# Fitting a minibinder to a methyltransferase DNA-binding domain

A surface that mixes exposed aromatic rings with arginines poses a double problem: a binder must cover the rings while leaving the charges paired or in contact with water. The site here, on a bacterial protein containing a methylated-DNA-[protein]-cysteine S-methyltransferase DNA-binding domain, was of this kind. Every structure and binding effect described below was computed, not measured.

Target sequence: MDTRRETPFTRKAKEVIRAIPSGRVATYGQIAALSGRERAARGVAWLLHSSSDTAGLPWHRVINGRGAISLGRGRGFEEQKKRLVAEGVAVGRGGRVDLKRFQWEPKDGAAGRSPAARKFLRELTKRH

Starting design, a three-helix minibinder of 64 residues: MTARERFDATLQRYLNDEELSEAQQDRLVELMMEALDEEGASDEEKQRFRDEMKQVAKDYLASQ

Each round made one or more replacements in the incumbent, the best design up to that point. Residues belong to the binder unless marked as the target's.

## Helices 2 and 3 against the aromatic patch

Round 1 tried E52H, and the ranking stayed about level. On helix 3, the glutamate had only grazed target S70, L71 and G72, whereas histidine rested against target L71. L61 also reached target R42, but the starting design remained the incumbent.

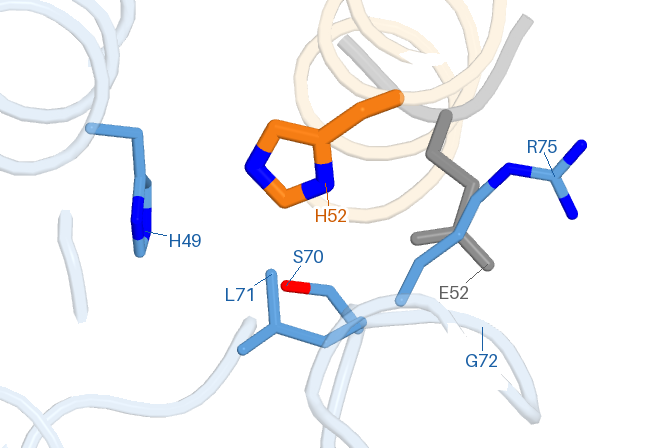
E52H near target H49, S70 and L71, with the old side chain gray, the new one orange and target residues blue. Here and below, any dashes link polar atoms that lie close in one sampled model; some don't hold up in repeat predictions, and the text doesn't count them.

In round 2, F49I was predicted to weaken binding greatly. The phenylalanine, also on helix 3, had lain against target W46 and H49. The variant could not be placed reliably, so lost aromatic packing was only a possible cause.

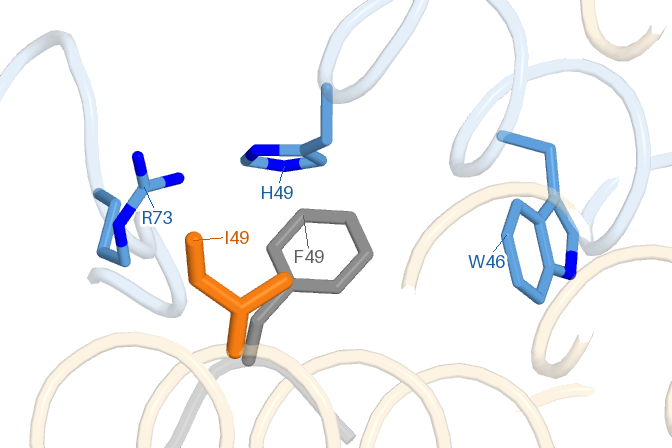
F49I laid onto the earlier pose, beside target W46, H49 and R73.

Q25I, in round 3, ranked far lower. This helix 2 glutamine had leaned on target R42, and the variant had no trustworthy pose. A stiff, beta-branched side chain may have fitted poorly where a flexible one had been.

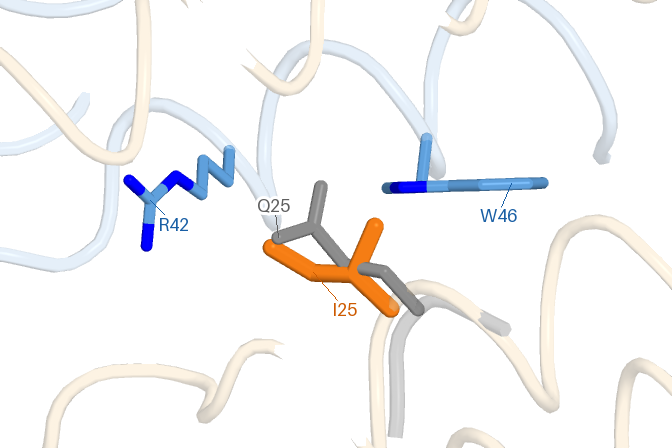
Q25I superimposed on the earlier pose, with target R42 and W46.

With F49V in round 4, the modelled interaction got weaker. Valine kept no steady contact with the target, and the binder shifted: V56 met target H49, D59 met target S70, and S63 left target G65. In this background, valine was probably too short to stand in for the ring.

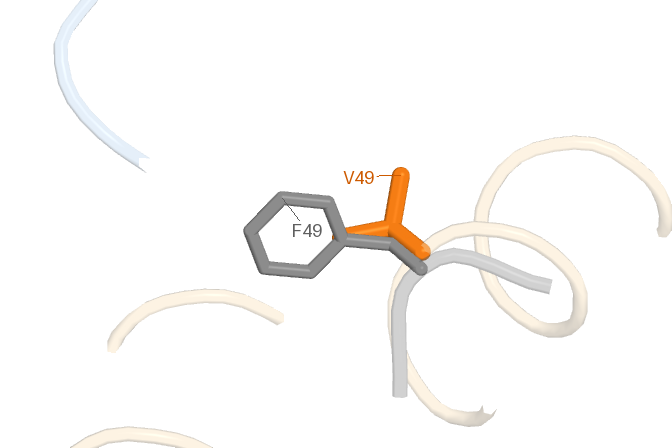
F49V with the old binder laid onto the new pose and no target residue close enough to draw.

## Helix 1 and the near end of helix 3

Round 5 introduced D8N, which was predicted to strengthen binding and became part of the incumbent. The helix 1 aspartate had merely brushed target S50, and asparagine had no lasting partner, although L61 gained packing on target R42. The replacement removed a negative charge, but the local contacts did not explain the gain.

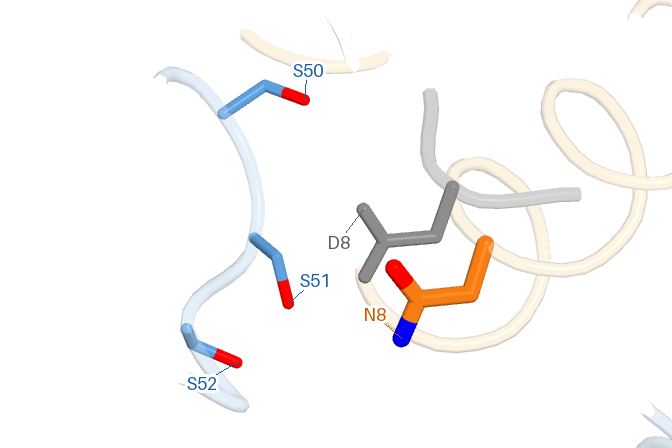
D8N beside target S50, S51 and S52.

F49S was computed to be unfavorable in round 6. Phenylalanine now lay on target W46 and S50, and the small, polar serine held on to neither. The salt bridge from D59 to target R66 and the packing of Y60 on target Y28 also went, suggesting that the ring helped seat helix 3 in this design.

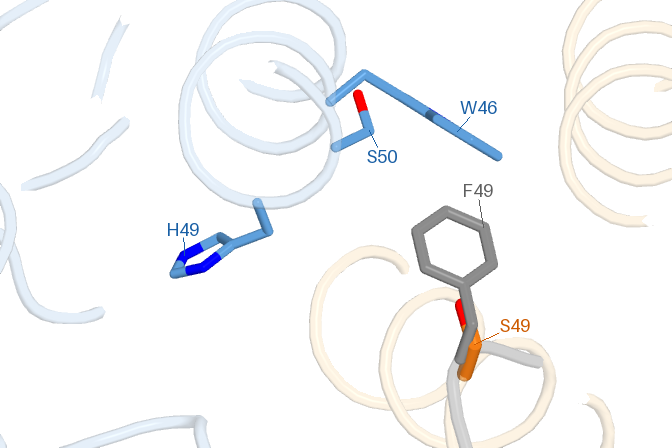
F49S with target W46, H49 and S50.

Round 7, R48K, left predicted binding essentially unchanged and was not kept. One cation replaced another, trading a glancing contact with target R75 for one with target G74. D59 lost its bridge to target R66 and L61 left target R42, at no evident cost.

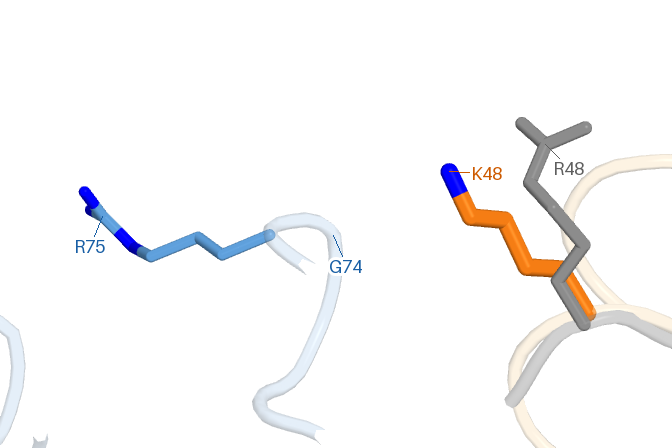
R48K near target G74 and R75.

Round 8 combined V29Q+F49I+E52H and ranked far higher. Q29 lay against target W46 as valine had, while I49 touched target H49 in place of target W46 and S50. Position 52 changed most: glutamate had rested only on target L71, but histidine also packed against and hydrogen-bonded to target Y28, H49 and S70. An imidazole suits such surroundings, offering a flat face and polar edges.

Elsewhere, R4 bonded to the backbone of target H49, and E19 and E22 formed salt bridges with target R39 and R42, respectively, while L20, M32 and Y60 gave up some packing. All three replacements were carried forward. Since F49I alone had ranked far lower and E52H alone about level, their effects apparently depended on the surrounding sequence, and this round could credit none individually.

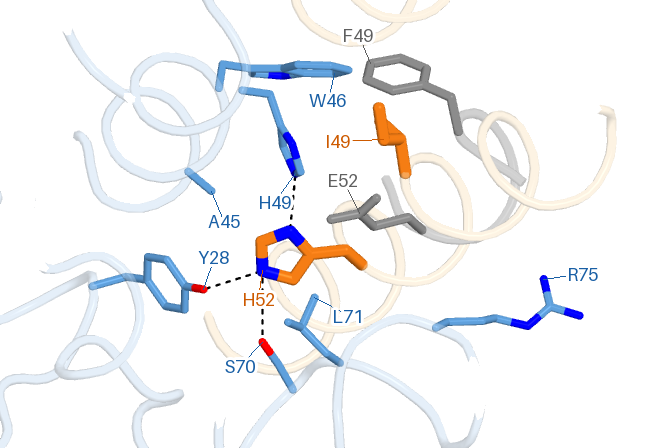
E52H and F49I among target Y28, W46, H49, S70 and L71.

## Around the target's central helix

In round 9, L15Y was expected to hurt binding. Tyrosine preserved the helix 1 leucine's packing on target F9 and G43 and its backbone hydrogen bond to target R37, and added a bond to the backbone of target G43. These contacts did not account for the decline, though accommodating a larger, more polar group may have carried a cost.

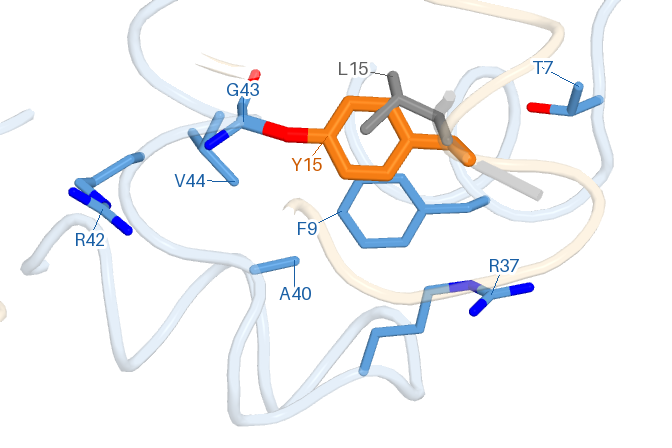
L15Y beside target F9, R37 and G43.

The modelled interaction got much weaker with round 10's N8H+H52L+M53W, and no dependable pose emerged. Beforehand, N8 had touched target S50, H52 had held its polar network, and M53 had fitted against target A45, W46 and H49. Leucine cannot make side-chain hydrogen bonds and tryptophan is much bulkier than methionine, but the blame could not be apportioned.

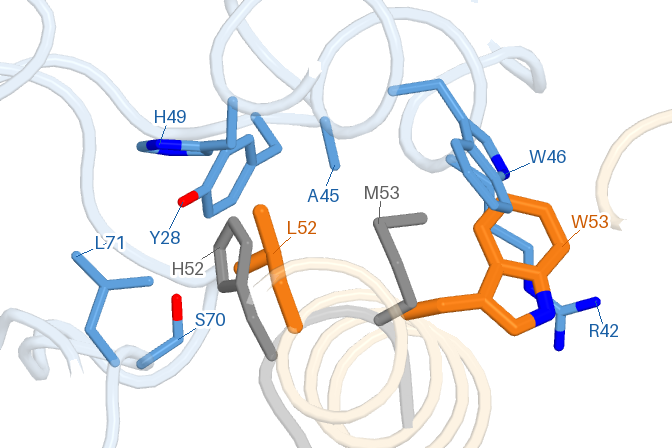
H52L and M53W with target Y28, A45, W46, H49 and S70.

## The arginine-rich rim

Y60H ranked lower in round 11. Near the end of helix 3, tyrosine had lain along target R39 and R42 and hydrogen-bonded to the backbone of the former. Histidine retained only the packing on target R39, probably for lack of reach, and M53 lost touch with target H49.

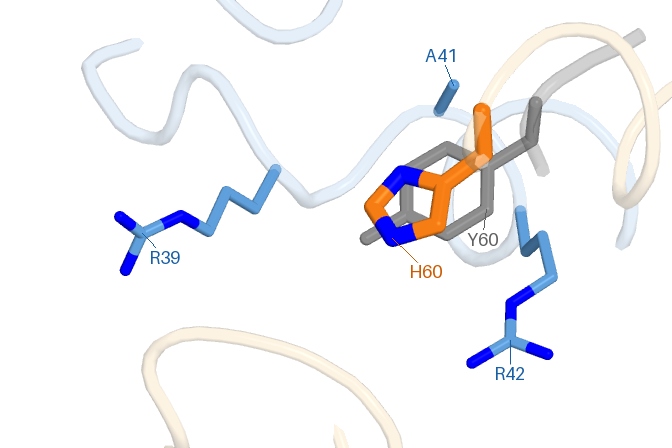
Y60H near target R39, A41 and R42.

Round 12 brought Q47L, which was computed to be favorable and joined the incumbent. Like the glutamine, this helix 3 leucine rested against target R75. An arginine has a hydrocarbon stem beneath its charged tip, and leucine may have matched that stem better. The gain came even though H52 lost its hydrogen bond to target S70.

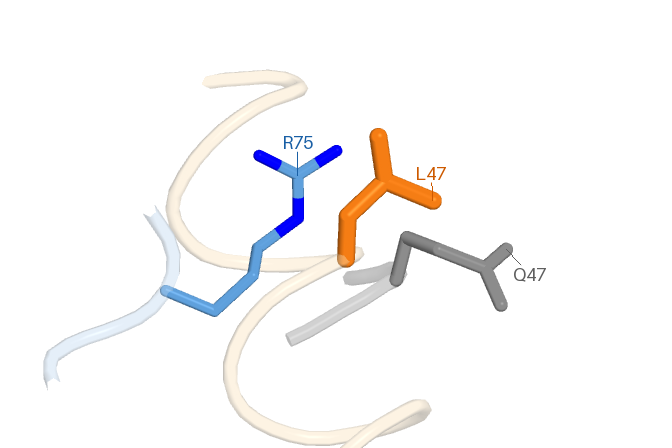
Q47L against target R75.

In round 13, Q12E+Q25M+A57E made no clear difference to the ranking, so the incumbent stood. E12 kept the glutamine's hydrogen bonds to target T7 and T10 and bonded further to target T7, but put a negative charge near target E6. M25 lost the hydrogen bond to target W46 while packing on it and on target R42. E57 formed a salt bridge with that arginine, which alanine had scarcely reached, but E22 lost its own bridge to it. Gains and losses plausibly cancelled.

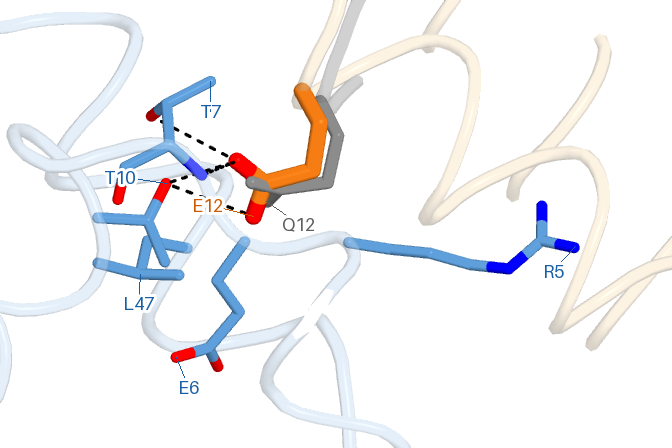
Q12E beside target E6, T7 and T10.

## The aromatic patch and the binder's first loop

Round 14's L28W was predicted to weaken binding severely. The helix 2 leucine had sat directly on target W46, and the variant found no reliable placement. An indole was probably too large for that space.

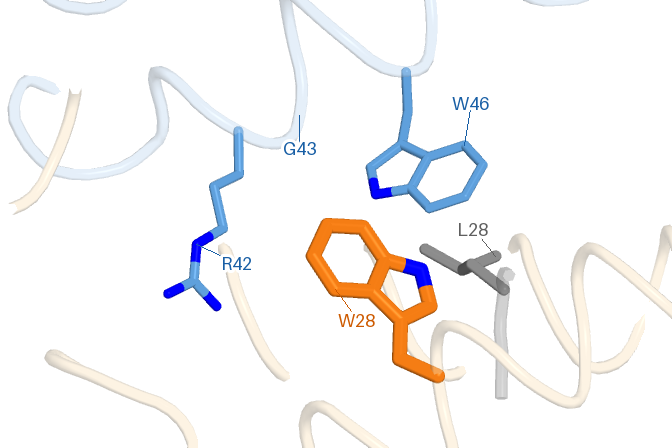
L28W with target R42, G43 and W46.

M53F, in round 15, was computed to be strongly unfavorable. Phenylalanine still met target W46 and H49 but lost methionine's contact with target A45. Although M32 and Y60 gained packing, R4 and N8 lost their hydrogen bonds to the backbone of target H49 and S50. The rigid ring seemed to disturb the seating of helix 1.

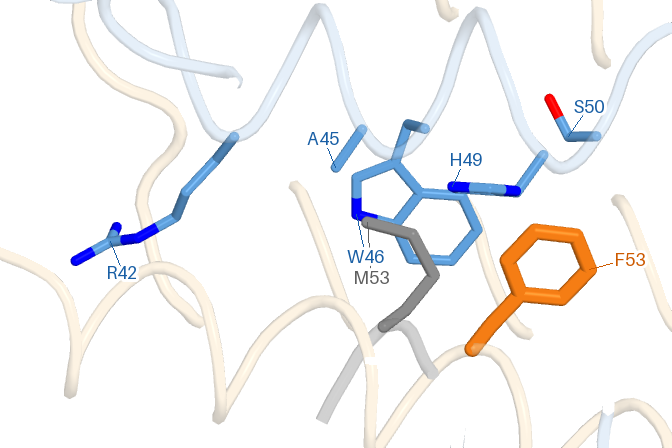
M53F against target A45, W46 and H49.

Round 16 restored the original glutamate with H52E, and the design ranked far lower. Glutamate still hydrogen-bonded to target Y28 and H49 and touched target S70, but no longer packed on target H49 or L71. L11 and L15 also came away from target L47. This reversal isolated the histidine's value in the incumbent and suggested that its ring supplied a fit that hydrogen bonds alone could not.

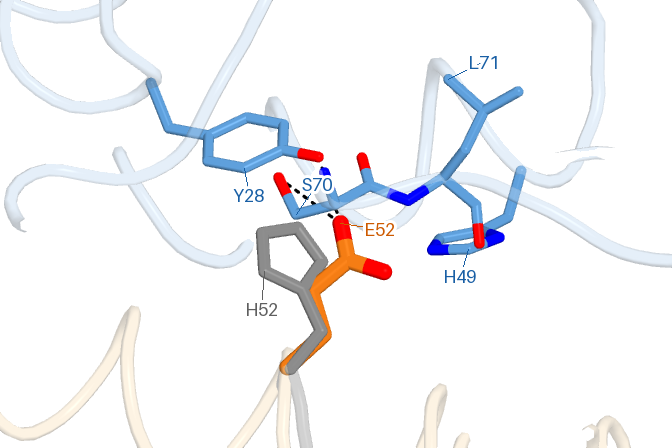
H52E with the old binder laid onto the new pose, among target Y28, H49, S70 and L71.

With D17N in round 17, the modelled interaction stayed much the same, and aspartate was retained. Either residue bonded from the loop to target R37 through its own backbone, which probably explains why the side chain's charge mattered little.

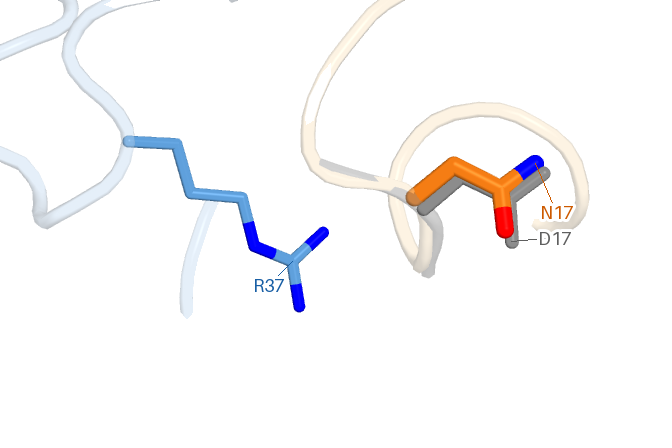
D17N beside target R37.

Round 18 tested M53W alone, and it was expected to hurt binding badly. Tryptophan kept methionine's partners and added target S50, while L20 and M32 gained packing. As with phenylalanine, however, R4 and N8 lost their bonds to the target backbone, and here L11 also left target L47. Extra bulk apparently bought local contact at the expense of helix 1.

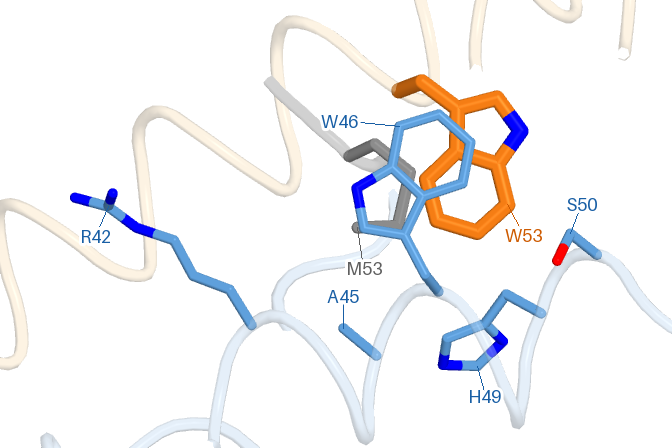
M53W among target A45, W46, H49 and S50.

In round 19, E19D was predicted to weaken binding. The loop residue still touched target R39 but lost its salt bridge to it. The charge was unchanged, so the likely cause was a side chain shorter by one methylene.

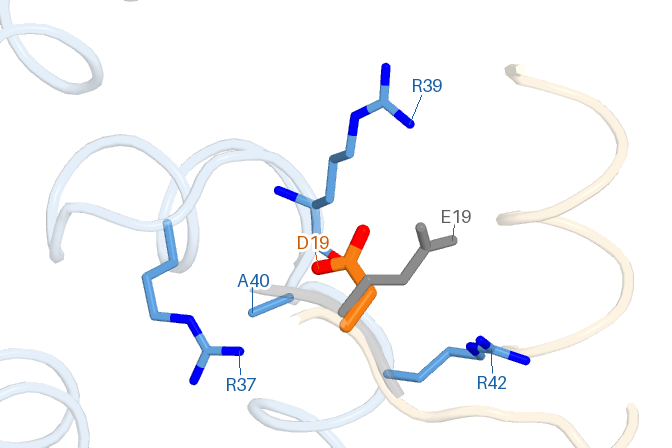
E19D near target R37, R39 and R42.

## The whole interface

The best design was the incumbent from round 12, carrying D8N+V29Q+Q47L+F49I+E52H. It ranked far higher than the start, and its interface was predicted with confidence.

Final sequence: MTARERFNATLQRYLNDEELSEAQQDRLQELMMEALDEEGASDEEKLRIRDHMKQVAKDYLASQ

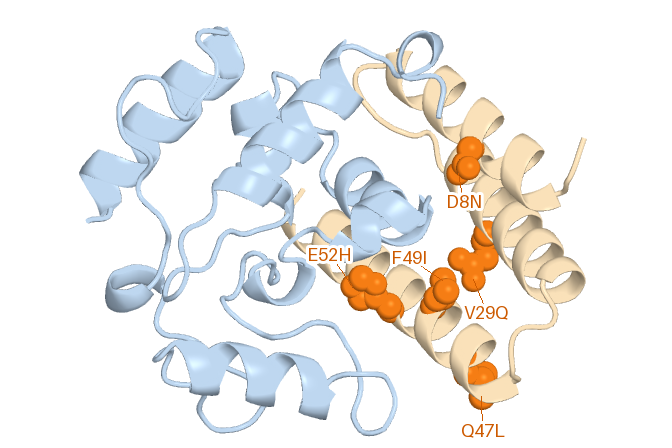
The final complex, with the target pale blue, the binder pale orange and side chains that differ from the start as orange spheres.

The predictions favored a close-fitting collar around target W46, built from F7, L11, L28, M32 and M53 and edged by Q25 and Q29. Within it they preferred leucine at 28 and flexible methionine at 53. Next to it they favored histidine at 52, combining ring packing with hydrogen bonds to target Y28 and H49. Position 49 depended on context: phenylalanine outranked every single replacement tried, and isoleucine was accepted only alongside Q29 and H52.

At the rim, the predictions favored neutral asparagine at 8 and side chains matched to the arginines: glutamate at 19 to reach target R39, tyrosine at 60 to span target R42 and the backbone of target R39, and leucine at 47 against target R75. They argued against aromatic bulk at 15, 28 and 53, isoleucine at 25, and shorter side chains at 19 and 60. An added contact was not enough by itself to raise a design's rank, particularly when existing ones were lost along the way.